# Designing a minibinder against a Streptomyces DUF6221 family protein

A phenylalanine stands near the end of a helix in the target, a DUF6221 family protein from Streptomyces. That helix and the adjoining loop form the site for a 63-residue minibinder. All structures and binding outcomes here are computed predictions, not measurements.

Target sequence: MTARGEGILAWLDTAITLRATAARFAAEGGPGRWYSGGRTDDPYVEDWQLESDVVYDSDQDKALVYNEVHPSKNRSVHIALNDPESVLQRCAADRKLLASHQPAEGVGYDPDNDDTPGAYGEIASACSSCGTLGEYAVRFPCHVVRTLAEGYGWQPT

Starting binder: GDEEVYRQLRAAEDEFDSLLRAGRPQSAPLDTILALGEANRGNKDIFDFAGDVVQRIARRFRQ

A model of the two together, with the target as the first chain:
């Protein structure tokens, strides 16, 4: 990896790894598949009240998120939709996308360079997949990498 | 033993902080923390300690 783009790539690699690491810890050796309760409440069955406002581990069939004031049904649904399995799948897909969009040498016009519009030449750091098509180069980091980073909370200076 | 695992977890957190301050990639110490936590899932005290490390790191990284 060249020094160009090292900051955003290093940051994004850490951001993805952190989410995946936290997801694996939360899964505690299982697949990390969770669900929110949704069965009809029965006032004479205490477990029924917990089901609608509780997040459950599908693999261990146990309640994971509850307290004296249960999370709302909306929060339970959101938490379950963003379970460790979903996070790990997202992280893996993001790494695949990032792997195809890496810095590479390129040759062409640099449409993003304000210094010399229309200048043709060697571009030290172009995007490997967005690359050089014909005479135009796409500078690294490309829009794909920048968008991924924004999704993880990257704030360009 | 257990004391060695705690030492390795503390060292990995220190490495994360050092790399963060230097603006260098920090995924390697995270991989170490995960490996140690997963290898010790049967030891609740160690597993919880590793989780605490991840929690502190997440707070610092998002700042």

Each mutant carries replacements in the binder and is compared with its parent, the incumbent, which is the best design so far.

1. Problem: Judge the Ala50→Trp mutant: does predicted binding drop? Solution: Yes, it drops. Ala50, in binder helix 3, rests against target Phe25. The mutant cannot be placed reliably on the target, so its contacts are unknown, but tryptophan may be too bulky for a space that suits a methyl group.

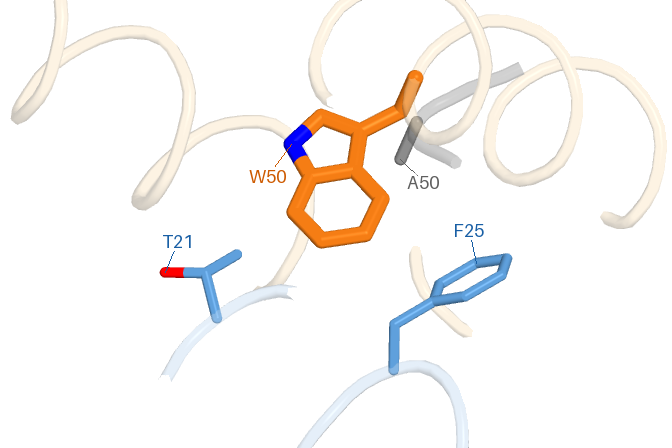
Ala50→Trp near target Thr21 and Phe25, with the old side chain gray, the new one orange and target residues blue. These views use one predicted model apiece and draw its polar contacts as dashes; the discussion ignores those that don't recur across predictions.

2. Problem: Could Leu30→Gln/Ile33→Leu/Ala50→Leu cost the binder some grip? Solution: Yes, the predicted grip loosens. In binder helix 2, Leu30 lies against target Thr17 and Leu18, while Ile33 shares target Phe25 with Ala50. No dependable complex emerges; crowding around Phe25 is plausible, but no replacement can be singled out.

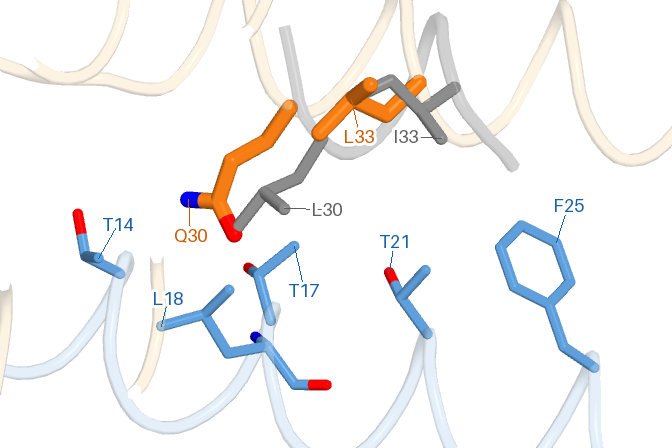
Leu30→Gln/Ile33→Leu beside target Thr17, Leu18 and Phe25.

3. Problem: Would Leu30→Gln alone tighten or loosen the modelled grip? Solution: Neither, likely. Glutamine keeps leucine's contacts with target Thr17 and Leu18, and adds hydrogen bonds to the target backbone at Thr14 and Leu18. Its tolerance suggests that mutant 2 suffers from the other replacements or from the combination. The start remains the incumbent.

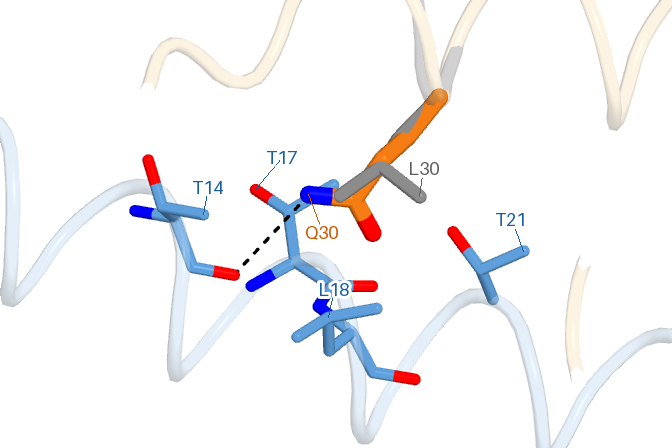
Leu30→Gln among target Thr14, Thr17, Leu18 and Thr21.

4. Problem: Is the binder improved by Ser27→Tyr/Phe47→Met/Ala50→Met? Solution: It appears not; predicted binding worsens greatly. Ser27, in helix 2, hydrogen-bonds to target Asp13 and touches Thr17, while Phe47, in helix 3, meets target Phe25 and Glu28. The mutant's placement is too uncertain to explain the loss, although bulk at position 50 is again a suspect.

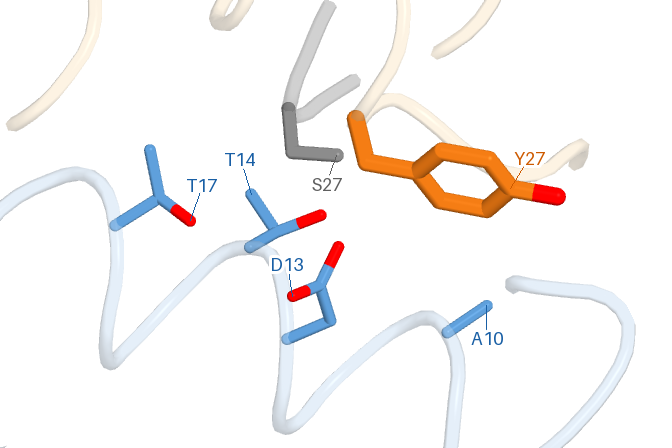
Ser27→Tyr near target Ala10, Asp13, Thr14 and Thr17.

5. Problem: Judge Phe16→Trp/Leu30→His/Phe61→Met: does computed binding drop? Solution: Yes, it drops. Phe16, in helix 1, touches target Thr14, and Phe61, in helix 3, spans target Trp11, Thr14, Ala15 and Leu18. The new contacts cannot be read with confidence. Reshaping both aromatic residues while making position 30 more polar may spoil the fit along this stretch.

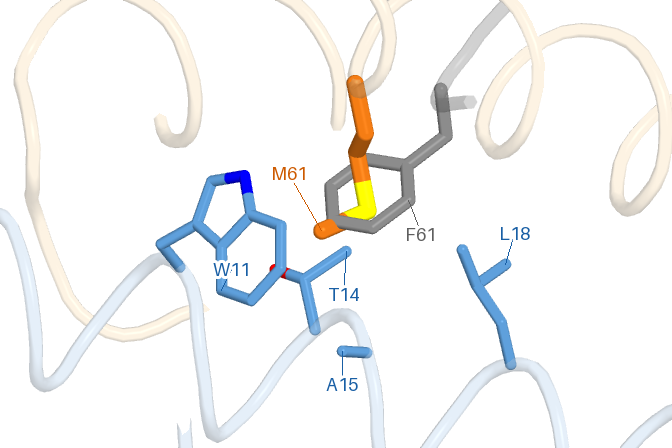
Phe61→Met facing target Trp11, Thr14, Ala15 and Leu18.

6. Problem: Could Ala58→Tyr cost the binder some grip? Solution: No, the predicted grip tightens greatly, and this mutant becomes the incumbent. Position 58, in helix 3, touches target Leu18 either way, though a ring may cover more of it. Binder Pro25 and Ser27 also gain backbone hydrogen bonds to target Thr14, so some benefit may come from a shift in seating.

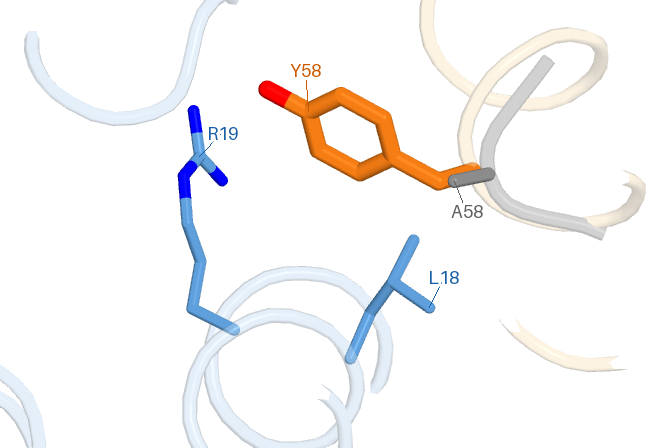
Ala58→Tyr beside target Leu18 and Arg19.

7. Problem: Would Asp17→Asn/Arg41→Ile/Phe47→Tyr tighten or loosen the modelled grip? Solution: Neither, likely, so the incumbent stays. Binder position 17, in helix 1, has no lasting target contact in either form. Loop position 41 trades target Gly29 for Glu28. Tyr47 keeps the ring contacts and hydrogen-bonds to the target backbone at Arg24 and Phe25, yet the combination brings no net gain.

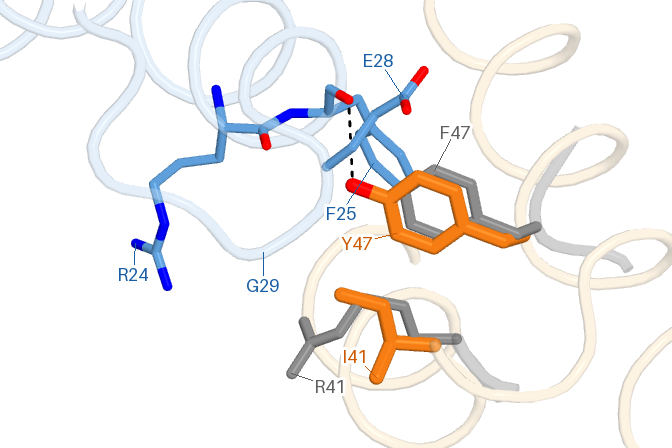
Arg41→Ile/Phe47→Tyr near target Arg24, Phe25, Glu28 and Gly29.

8. Problem: Is the binder improved by Glu38→Arg? Solution: It appears not; predicted binding is far worse. In the incumbent, Glu38 of helix 2 forms a salt bridge with target Arg24. Arginine instead puts positive charge beside positive charge, which probably drives the loss. The backbone hydrogen bonds from binder Pro25 and Ser27 to target Thr14 also disappear.

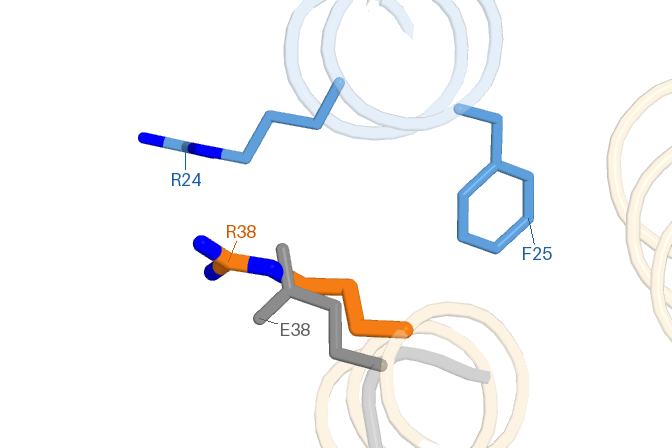
Glu38→Arg beside target Arg24 and Phe25.

9. Problem: Judge Phe16→Gln/Arg24→Asp/Gly51→Thr: does computed binding drop? Solution: Yes, steeply. Gln16 gives up the ring's contact with target Thr14, and binder Gln26 and Ser27 lose their backbone hydrogen bonds to it. The binder's own loop residue 24 makes no stable contact before or after, and position 51, in helix 3, still only grazes target Phe25. Disruption around Thr14 seems the likeliest cause.

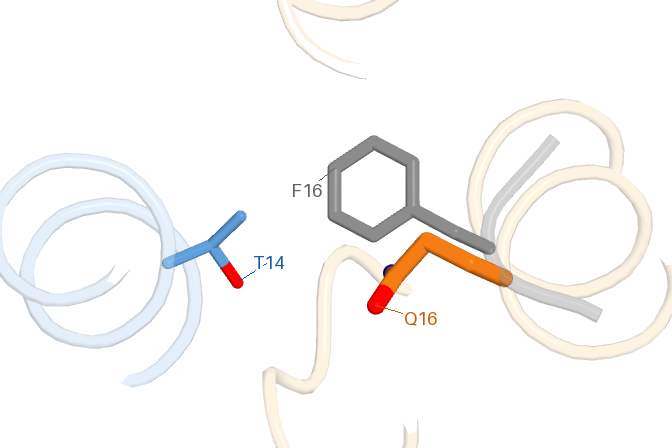
Phe16→Gln next to target Thr14.

10. Problem: Could Phe16→Ile/Leu34→Gln/Ala50→Leu cost the binder some grip? Solution: Yes, the predicted grip loosens greatly. Leu34, in helix 2, covers target Thr21, Arg24 and Phe25, whereas glutamine reaches only Arg24, hydrogen-bonding to it. Ile16 scarcely reaches target Thr14, and Leu50 still meets Phe25. The new polar bond apparently fails to repay the lost packing, though each replacement's share is unknown.

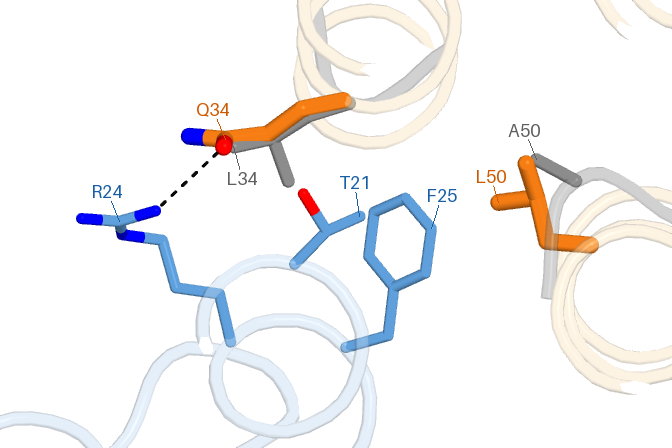
Leu34→Gln/Ala50→Leu around target Thr21, Arg24 and Phe25.

11. Problem: Would Gly23→Thr/Tyr58→Gln/Phe61→Ile tighten or loosen the modelled grip? Solution: Loosen it, by a wide margin. Gln58 merely brushes target Leu18, and Ile61 retains only target Trp11 from phenylalanine's broad footprint. Binder loop position 23 stays out of steady contact. Helix 3 probably suffers from losing its hydrophobic cover over Leu18.

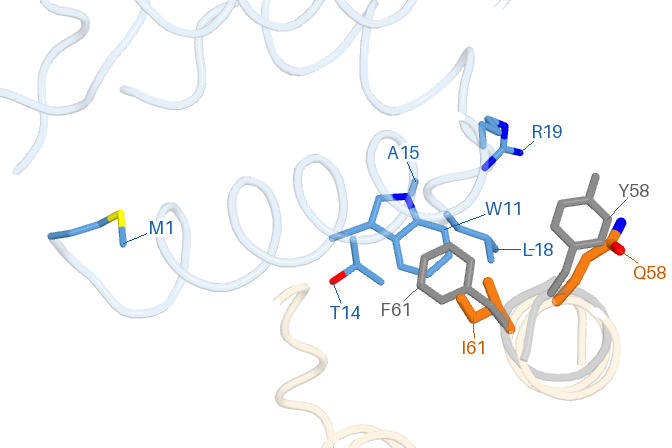
Tyr58→Gln/Phe61→Ile near target Trp11, Thr14, Ala15 and Leu18.

12. Problem: Is the binder improved by Phe16→His/Gly23→Trp/Pro25→Tyr? Solution: It appears not; predicted binding worsens sharply. Binder loop residue 25 leaves target Thr14 for Ala10 and Trp11, and positions 25 to 27 all lose their backbone hydrogen bonds to Thr14. His16 hardly meets that threonine, and Trp23 finds no lasting partner. Proline's rigidity may help shape this loop, but it is not tested alone.

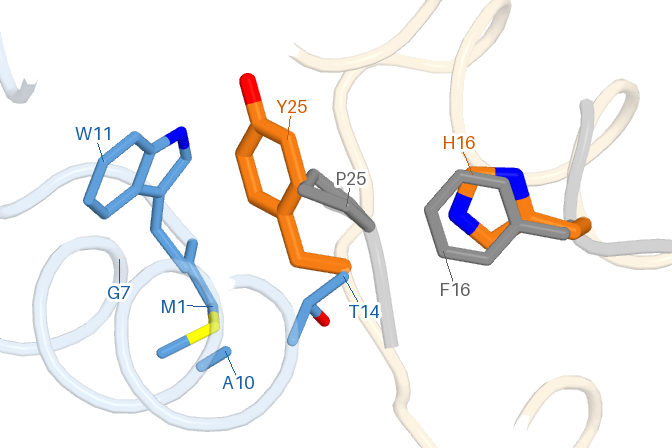
Phe16→His/Pro25→Tyr near target Ala10, Trp11 and Thr14.

13. Problem: Judge Ser27→Ala: does computed binding drop? Solution: No, it holds about steady, and the incumbent stays. Alanine loses serine's hydrogen bond to target Asp13 but sits against Asp13 and Thr17 and keeps the backbone bond to Thr14. The hydroxyl therefore seems dispensable.

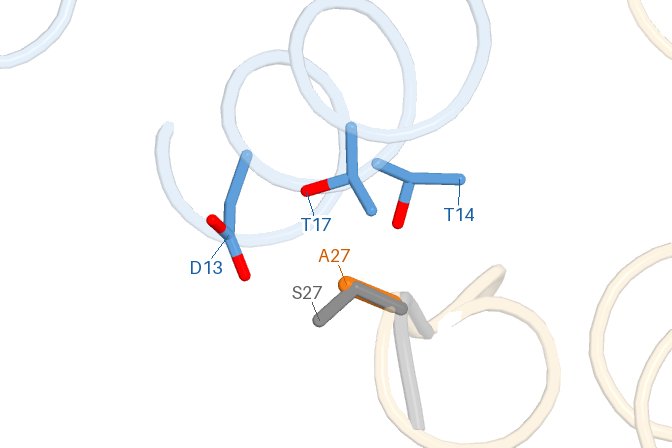
Ser27→Ala beside target Asp13, Thr14 and Thr17.

14. Problem: Could Arg41→Ile alone cost the binder some grip? Solution: Yes, the predicted grip loosens. Contact again moves from target Gly29 to Glu28, where a nonpolar side chain may suit the acid less well than arginine would. Farther off, binder Pro25 and Ser27 lose backbone bonds to target Thr14, although Gln26 gains a hydrogen bond there. Mutant 7 tolerates this isoleucine, so its other replacements may compensate.

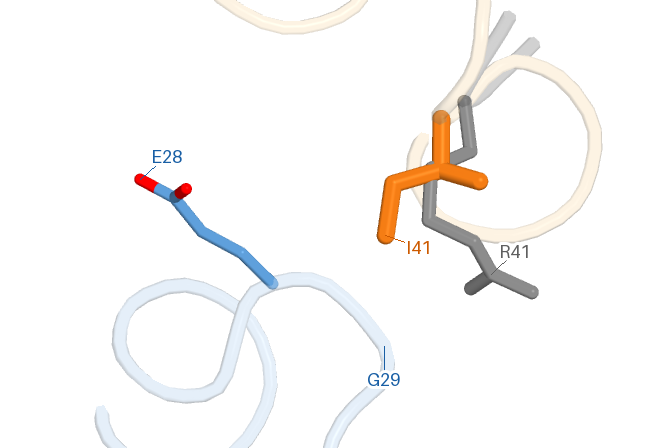
Arg41→Ile near target Glu28 and Gly29.

15. Problem: Would Gly51→Val/Tyr58→Ala/Arg62→Asp tighten or loosen the modelled grip? Solution: Tighten it, making this mutant the incumbent. Val51 settles against target Phe25, which glycine only skims. At the end of helix 3, Asp62 turns a like-charge encounter with target Arg19 into a salt bridge. Ala58 still touches target Leu18. The added packing and charge pairing together apparently outweigh giving up tyrosine.

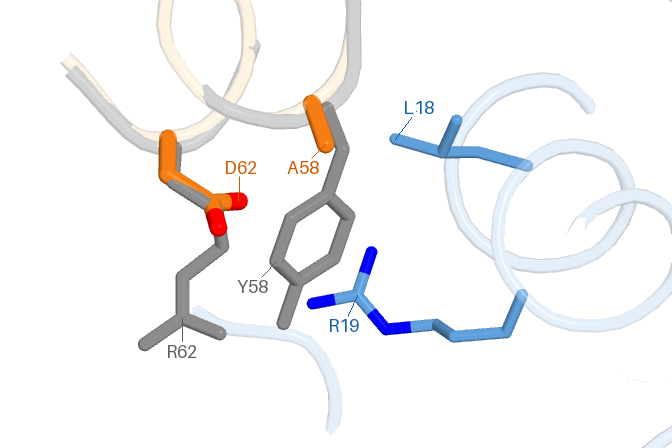
Tyr58→Ala/Arg62→Asp beside target Leu18 and Arg19.

16. Problem: Is the binder improved by Phe47→Leu/Ala58→Leu/Asp62→Arg? Solution: It appears not; predicted binding is far worse. Leu47 and Leu58 keep their positions' contacts with target Phe25 and Leu18 respectively, but Arg62 forfeits the salt bridge to target Arg19. That is the most visible explanation, although losing the ring at position 47 may also matter.

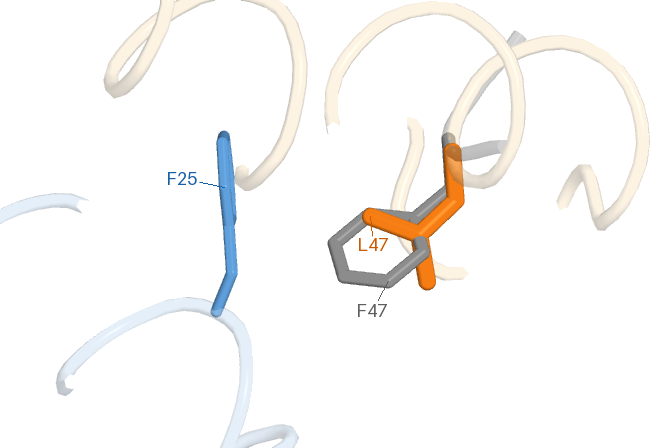
Phe47→Leu against target Phe25.

The best design overall is mutant 15, predicted to bind far better than the start. With position 58 back to alanine, it differs from the start only by Gly51→Val/Arg62→Asp.

Final binder: GDEEVYRQLRAAEDEFDSLLRAGRPQSAPLDTILALGEANRGNKDIFDFAVDVVQRIARRFDQ

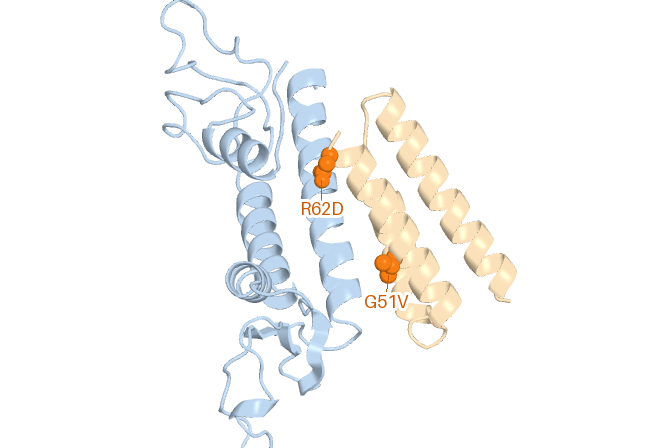
The final complex, with the target pale blue, the binder pale orange and the side chains from Gly51→Val/Arg62→Asp as orange spheres.

The predictions favor a hydrophobic binder face along the target helix. Binder Ile33, Leu34, Phe47, Ala50, Val51 and Val54 surround target Phe25, while Leu30, Ala58 and Phe61 cover target Leu18. Tyrosine at 58 also helps, but is untested alongside Val51 and Asp62. Target Thr14 is held by binder Phe16 and the backbone of positions 25 to 27. Alanine is tolerated at 27, as is glutamine at 30.

Around that face, the predictions favor complementary charge: aspartate at 62 opposite target Arg19, glutamate at 38 toward target Arg24, and arginine at 41 near target Glu28. They argue against arginine at 38 and probably at 62, and against enlarging Ala50, since every mutant that does so fares worse. Replacing binder Phe16, Pro25, Leu34 or Phe61 also looks risky, though that evidence comes only from combined replacements.